The target was a TetR family transcriptional regulator from Pseudomonadota, possibly just one domain of it: MVKNRTRKEETRRNMLDAASRGFRENGFAGVGVDGIAKAANATSGAFYAHFGSKDGAFRAALDLGLDEVIDGVPRFQRDYGDGWTDAFIEYYLGRAHRDDLACGCAMTSLSPEMTRADAQTRALYDRKMQTIATLIAKGLPQFGTQQQRAKAWAFLGILIGGLTMARALSDDSAIDDVSVAIKAAAAGLLKA

The starting design was a 63-residue minibinder: RRSSLQKVAASFVRDFKAKGASKEEVKELEKALAKAIEEFYKNGGRNRFAIQPAMFRIYHAFR

Backbone model:
Amino acid sequence: MVKNRTRKEETRRNMLDAASRGFRENGFAGVGVDGIAKAANATSGAFYAHFGSKDGAFRAALDLGLDEVIDGVPRFQRDYGDGWTDAFIEYYLGRAHRDDLACGCAMTSLSPEMTRADAQTRALYDRKMQTIATLIAKGLPQFGTQQQRAKAWAFLGILIGGLTMARALSDDSAIDDVSVAIKAAAAGLLKA
Amino acid sequence: RRSSLQKVAASFVRDFKAKGASKEEVKELEKALAKAIEEFYKNGGRNRFAIQPAMFRIYHAFR
């Protein structure tokens, strides 16, 4: 009983981790159920038992990825205090994050998939992104409450767009130009 | 895998060197990042987004 529950939960986690990497690396359309199951040393039957469908696995990967941001934003705010936005900008647009597509932030990697996602997945995205925006807004005491929310959305857009472009470009000089410009824009946005 | 996180660590070390870090300071950063990676794999290698911010926090404390 306990042994089977432990193995079942480990298999689910392995498949979820594989799905999370696969969807980030290849997009929704570029990932097959058989490939996810194989990467986790599981069968396609086990995959369907845990997730119901490829869409179900995508929702689980999205949920996990956006929860990581929901946990991460307050952690940056606690760890860096008044400097948290500068630290977050440096992390988000840094070389280490740019170069790690498979394990990078779900916001940048998965947001583009939403226009083709089912209604349930889009509803999850809406709820989680609004939660993230609220958490960011709470860390912007230099602005009034109405401005905080607008600034939070703009901040997210600048970071997501900047990372997307920096990953898409192949010319090192252009990548550096984009990174410098977008970091400056994000920091400038948040000056009172 | 482990090589992916080692590349992440190398990216932080490269940036630290570019800011003028001493050889001794670089060595200490490398040890701290390696320890963080080792602890991550002892915990089953889950939640890689959380490990990268943790490695960034280590790097930020050094610079």

The site was mostly helical, with the target's aromatic Phe76, Tyr80 and Tyr91 set among acidic residues (Glu68, Asp79, Glu90) and arginines (Arg75, Arg95). The binder's helix 3 lay across this surface, while its helix 1 sat by the target's Arg95, Ala96 and a loop carrying Asp100 and Cys103. Every structure and change in binding described here came from computer prediction, with no laboratory measurement. Each variant was built on, and compared with, the best design so far, called the template.

## Variant 1: p.Arg46His

The binder's loop residue Arg46 formed a salt bridge with the target's Asp17, hydrogen-bonded to Asn14 and lay against the like-charged Arg13. With histidine there, predicted binding was reduced. His46 still touched Arg13 and Asp17, but this shorter, mostly neutral side chain made neither polar link, which may explain the loss.

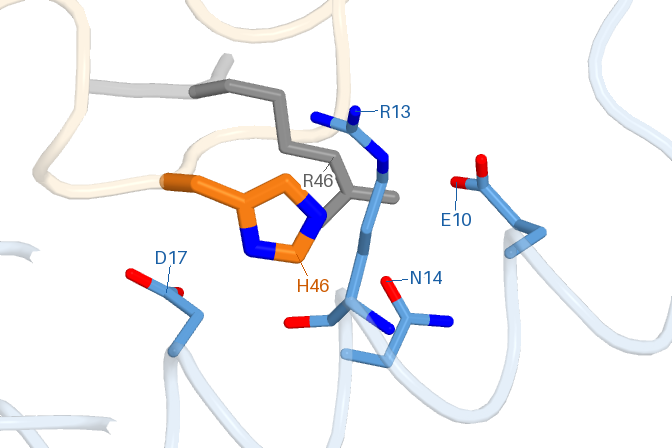
The p.Arg46His swap near the target's Arg13, Asn14 and Asp17, with the old side chain gray, the new one orange and target residues blue. Throughout, dashed lines are the polar contacts of just the one model drawn; the text counts only contacts that most of the models share.

## Variant 2: p.Phe12Val, p.Phe49Leu and p.Gln52Met

The binder's Phe12 touched the target's Ala96, Phe49 rested on Glu68, Tyr91 and Cys105, and Gln52 met Tyr91 and hydrogen-bonded to Asp100. Predicted binding was greatly reduced, and the variant could not be placed reliably. Two rings and a polar amide had gone at once, so no single swap could be blamed.

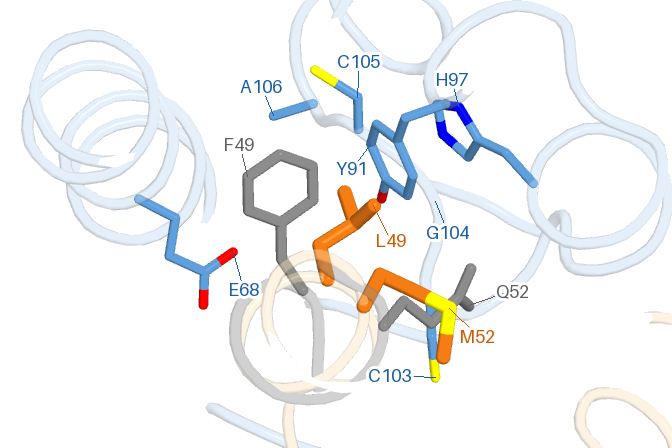
The p.Phe49Leu and p.Gln52Met swaps, laid onto the template's pose, near the target's Glu68, Tyr91 and Cys105.

## Variant 3: p.Arg48His

Arg48, in the binder's helix 3, leaned on the target's Cys103. This swap alone sharply reduced predicted binding and left the pose uncertain. That modest contact hardly explained the result, though arginine's reach and charge may have suited the acidic surroundings.

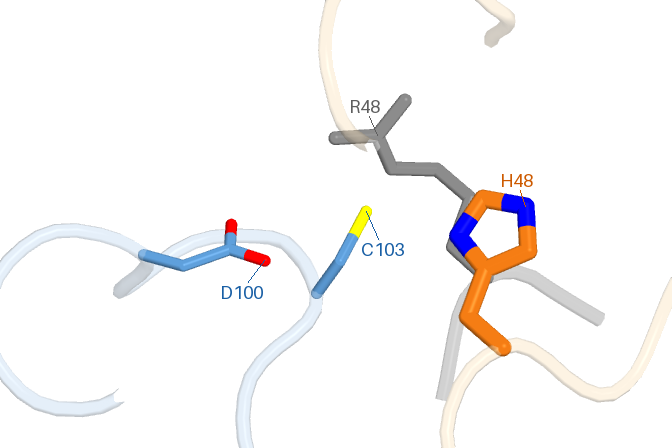
The p.Arg48His swap beside the target's Asp100 and Cys103.

## Variant 4: p.Ser11Ile and p.Arg57Lys

The binder's Ser11 touched the target's Arg95 and Ala96, and Arg57 paired with Asp79. Together the swaps improved predicted binding, and the variant became the template. Ile11 kept serine's contacts and also reached the target's Asp99, while Lys57 preserved the salt bridge. Fuller nonpolar packing at position 11 was a plausible reason, but neither swap was tested alone.

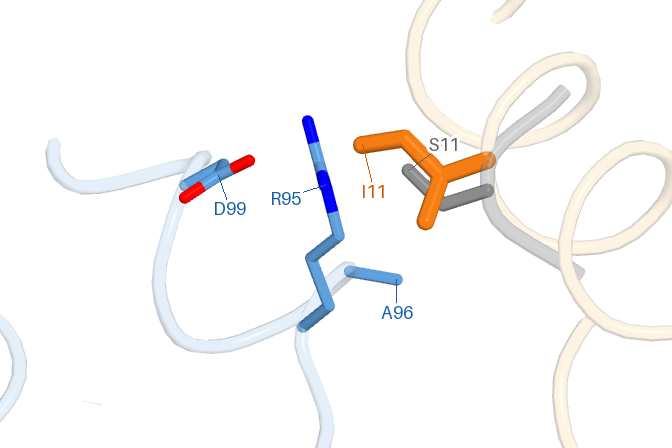
The p.Ser11Ile swap against the target's Arg95, Ala96 and Asp99.

## Variant 5: p.Val8Arg

Val8, in the binder's helix 1, lay against the target's Asp100. Predicted binding was improved by arginine, which was carried forward. Arg8 touched the target's Ala96, formed a salt bridge with Asp100 and hydrogen-bonded to the Cys103 backbone. A long, positive hydrogen-bond donor probably suited this acidic loop better than valine did. Nearby, the binder's Ser4 replaced Gln52 as a hydrogen-bond partner of Asp100, and its Arg48 paired with the target's Glu68.

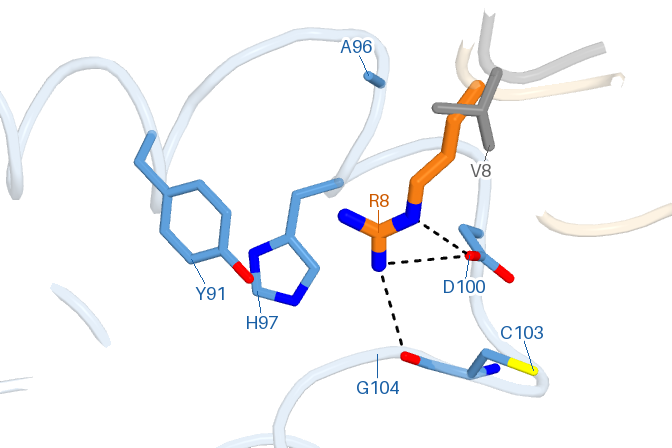
The p.Val8Arg swap among the target's Ala96, Asp100 and Cys103.

## Variant 6: p.Ala54Asn

Ala54, in the binder's helix 3, only grazed the target's Arg75. Asparagine brought a large reduction in predicted binding, with no dependable pose. The contacts offered little explanation, but asparagine is bulkier and favors helices less than alanine, so it may have unsettled the binder itself.

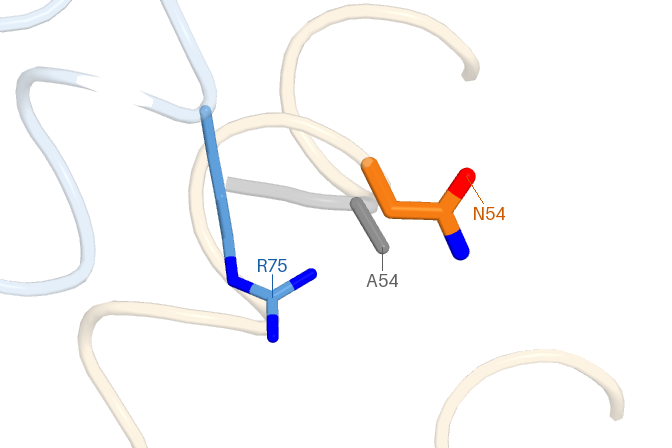
The p.Ala54Asn swap near the target's Arg75.

## Variant 7: p.Ser4Trp and p.Phe49Ser

The binder's Ser4 hydrogen-bonded to the target's Asp100 and touched Cys103, while Phe49 now rested on Glu68 and Asp71. The pair reduced predicted binding. Trp4 kept only the Cys103 contact and Ser49 only Glu68, and the binder's Arg8 lost its bond to the Cys103 backbone. Disturbed hydrogen bonding at the target's loop may have been responsible, although the two swaps were not separated.

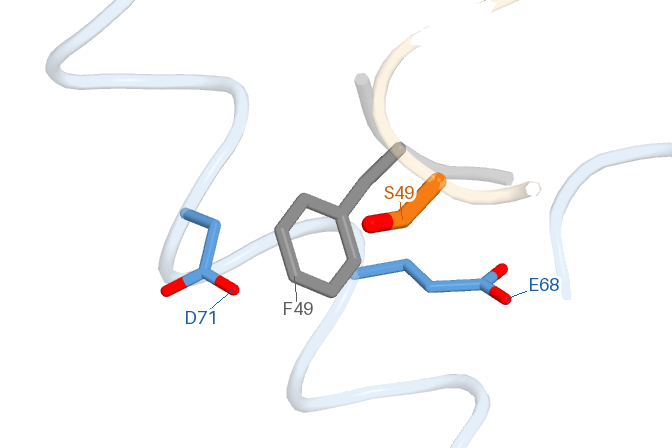
The p.Phe49Ser swap beside the target's Glu68 and Asp71.

## Variant 8: p.Arg48Gln

In this template, the binder's Arg48 paired with the target's Glu68, despite lying near Arg24. Predicted binding was heavily reduced with glutamine. Gln48 touched Cys103 but made no salt bridge, and the binder's Arg8, Pro53 and Arg63 each lost a contact. Since histidine had also fared poorly, arginine's charge and length seemed to help position the whole binder.

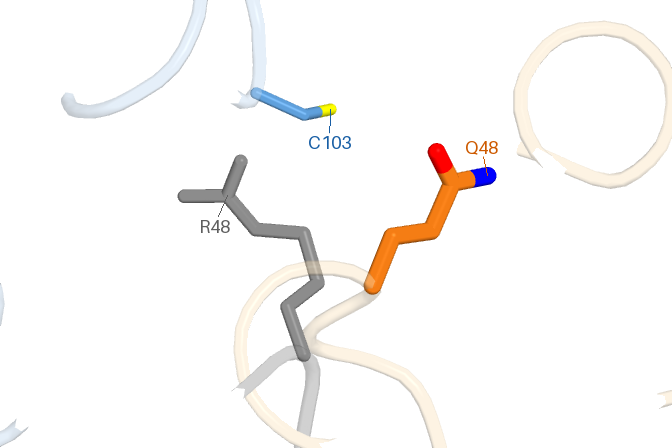
The p.Arg48Gln swap near the target's Cys103, with the old binder laid onto the new pose.

## Variant 9: p.Ile11Phe and p.Arg48Glu

The binder's Ile11 sat against the target's Arg95, Ala96 and Asp99, and Arg48 still paired with Glu68. The result was greatly reduced predicted binding and no trustworthy pose. Removing Arg48 had already been costly alone, and an acid there might also repel Glu68, so little could be concluded about Phe11.

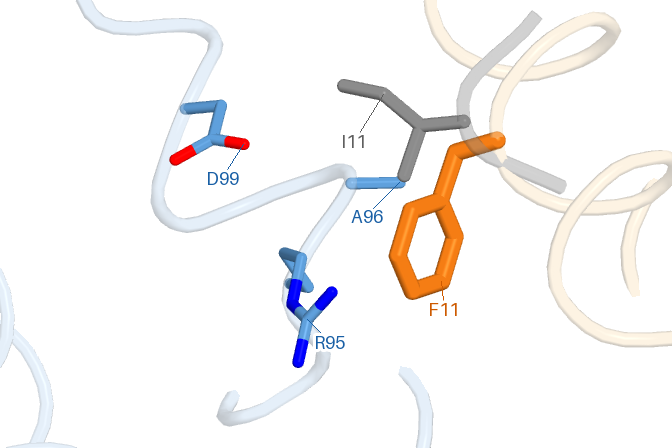
The p.Ile11Phe swap by the target's Arg95, Ala96 and Asp99.

## Variant 10: p.Arg8Met

The binder's Arg8 touched the target's Ala96 and linked Asp100 with the Cys103 backbone. Methionine reduced predicted binding by a wide margin, leaving the binder's placement in doubt. It is long and flexible but lacks arginine's charge and hydrogen-bond donors, suggesting that the polar tip mattered more than length alone.

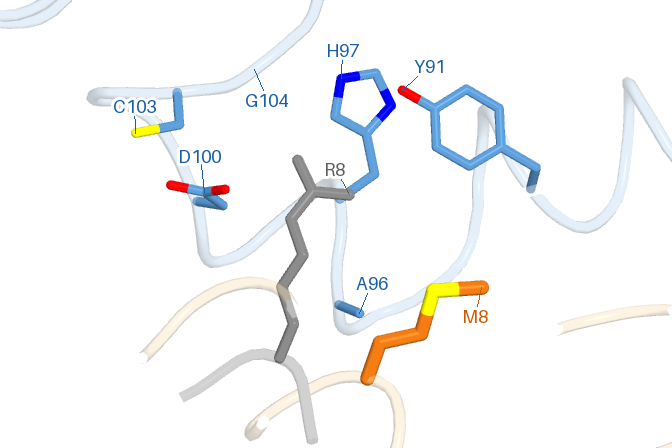
The p.Arg8Met swap near the target's Ala96, Asp100 and Cys103.

## Variant 11: p.Arg14Glu and p.Pro53Ile

The binder's Arg14, initially close to the target's Arg95, now had no consistent partner, and Pro53 touched Arg75 and Phe76. Predicted binding was improved, and both swaps entered the template. Glu14 formed a salt bridge with the target's Arg95, while Ile53 added Gly72 to proline's contacts. Complementary charge, fuller packing and the removal of a proline from helix 3 could each have contributed.

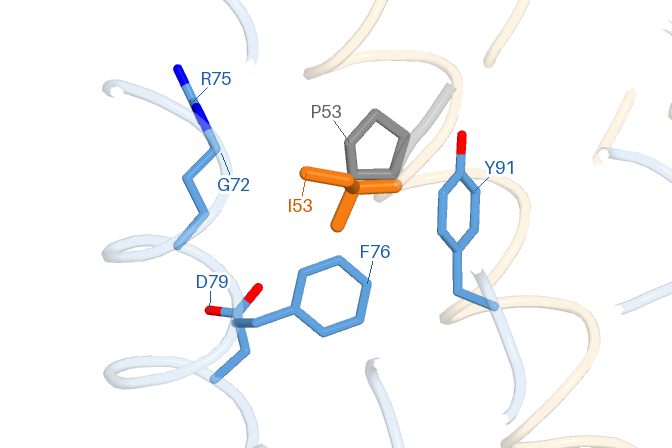
The p.Pro53Ile swap against the target's Gly72, Arg75 and Phe76.

## Variant 12: p.Lys31Glu and p.Phe49Trp

Lys31, in the binder's helix 2, made no lasting target contact, while Phe49 now covered the target's Glu68, Val69, Gly72 and Tyr91. Predicted binding was essentially unchanged, so the template stayed. Glu31 also found no partner, and Trp49 extended to the target's Phe88 and Cys105. A larger footprint there apparently brought no clear benefit.

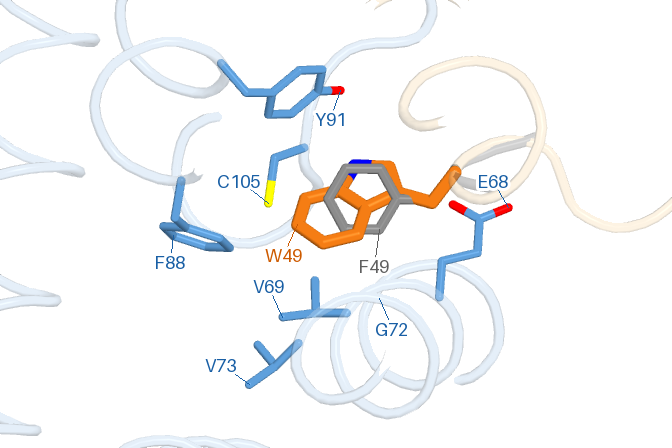
The p.Phe49Trp swap among the target's Glu68, Val69, Gly72, Phe88, Tyr91 and Cys105.

## Variant 13: p.Asp15Glu, p.Phe49Gln and p.His60Arg

The binder's Asp15 paired with the target's Arg95, Phe49 lay across Glu68, Val69, Gly72 and Tyr91, and His60 brushed Tyr80. This combination improved predicted binding and became the template. Glu15 scarcely reached Arg95 and Gln49 touched only Glu68, but Arg60 lay along the target's Tyr80 and Ala87 and formed a salt bridge with Glu90. The binder's Ile53 also reached Tyr91. Arg60 looked the likeliest contributor, though it was not tested alone.

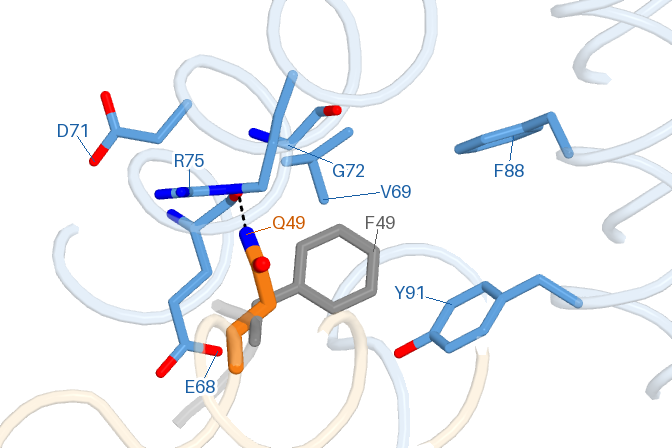
The p.Phe49Gln swap near the target's Glu68, Val69, Gly72 and Tyr91.

## Variant 14: p.Gln49His and p.Phe56Tyr

The binder's Gln49 touched the target's Glu68, and Phe56 nestled among Phe76, Ala87, Glu90 and Tyr91. These swaps left predicted binding about unchanged and were not kept. His49 added a hydrogen bond to the target's Asp71, while Tyr56 retained the ring's contacts and bonded to Glu90 and the Ala87 backbone. The new bonds may only have repaid the cost of taking polar groups out of water.

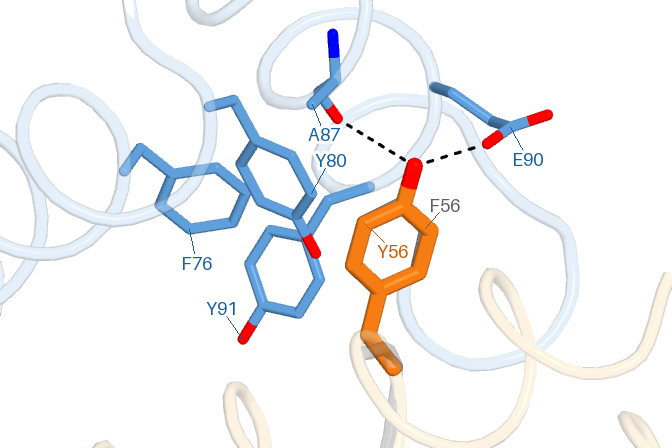
The p.Phe56Tyr swap among the target's Phe76, Ala87, Glu90 and Tyr91.

## Variant 15: p.Gln52Glu and p.Arg63His

The binder's Gln52 now hydrogen-bonded to the backbone of the target's Cys103, and its terminal Arg63 paired with Glu90. Predicted binding was reduced. Glu52 lost that bond and put negative charge near the target's Asp100, His63 made only a hydrogen bond to Glu90, and the binder's Ser4 lost its contacts. Both swaps probably worsened the charge match with this acidic surface.

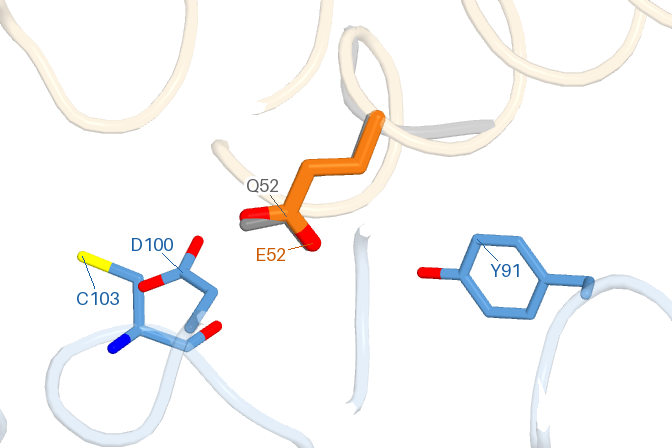
The p.Gln52Glu swap near the target's Tyr91, Asp100 and Cys103.

## Variant 16: p.Phe56Met

The binder's Phe56 remained against the target's Phe76, Ala87, Glu90 and Tyr91. With methionine, predicted binding was reduced. Met56 touched the same residues, so the contacts alone did not explain the loss. A flat, rigid ring may fit better among these aromatic neighbors, consistent with tyrosine having been tolerated.

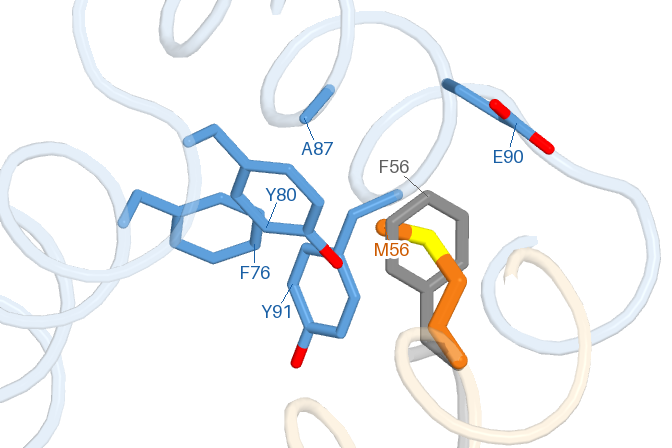
The p.Phe56Met swap against the target's Phe76, Ala87, Glu90 and Tyr91.

## Variant 17: p.Arg46Glu

By now the binder's Arg46 held the target's Arg13 only through a backbone hydrogen bond. Reversing its charge left predicted binding virtually unchanged, and the template stood. Glu46 formed salt bridges with the target's Lys3, Arg5 and Arg13, but such exposed pairs near a chain end may be worth little. Arginine's earlier links to Asn14 and Asp17 had already gone, perhaps explaining why replacing it cost less than in variant 1.

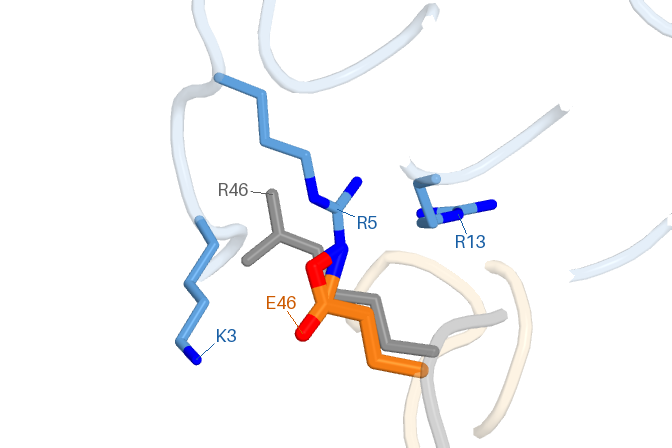
The p.Arg46Glu swap near the target's Lys3, Arg5 and Arg13.

## The final design

The best design overall was variant 13: RRSSLQKRAAIFVEEFKAKGASKEEVKELEKALAKAIEEFYKNGGRNRQAIQIAMFKIYRAFR

It carried p.Val8Arg, p.Ser11Ile, p.Arg14Glu, p.Asp15Glu, p.Phe49Gln, p.Pro53Ile, p.Arg57Lys and p.His60Arg. Its predicted binding was greatly improved over the start, and its interface was modelled with confidence.

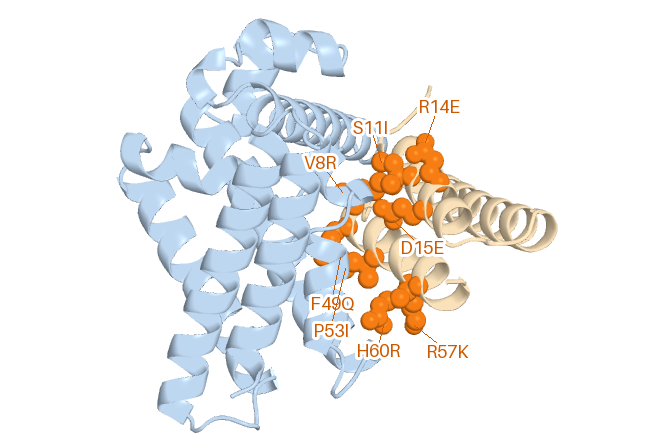
The whole final complex, with the target pale blue, the binder pale orange and side chains that differ from the start as orange spheres.

## What this target wants

The predictions favored a binder with nonpolar packing at the center and positive side chains facing the target's acids. Single swaps gave the firmest evidence: arginine at binder position 8 for the target's Asp100 and Cys103 loop, arginine at 48 near that same loop, an aromatic ring at 56 against the target's Phe76 and Tyr91, and a small alanine at 54.

Combined swaps supported, less directly, isoleucine at binder positions 11 and 53, an acid at 14 facing the target's Arg95, and positive side chains at 57 for Asp79 and at 60 and 63 for Glu90. They also favored keeping the binder's Ser4 and Gln52 as hydrogen-bond partners for the target's loop. Binder position 49 accepted both aromatic and polar residues in some combinations.

The predictions argued against removing the binder's charge at 8 or 48, placing an acid at 52 beside the target's Asp100, putting asparagine at 54, or giving up the ring at 56. Extra contacts at binder positions 46 and 49 did not bring improved predicted binding.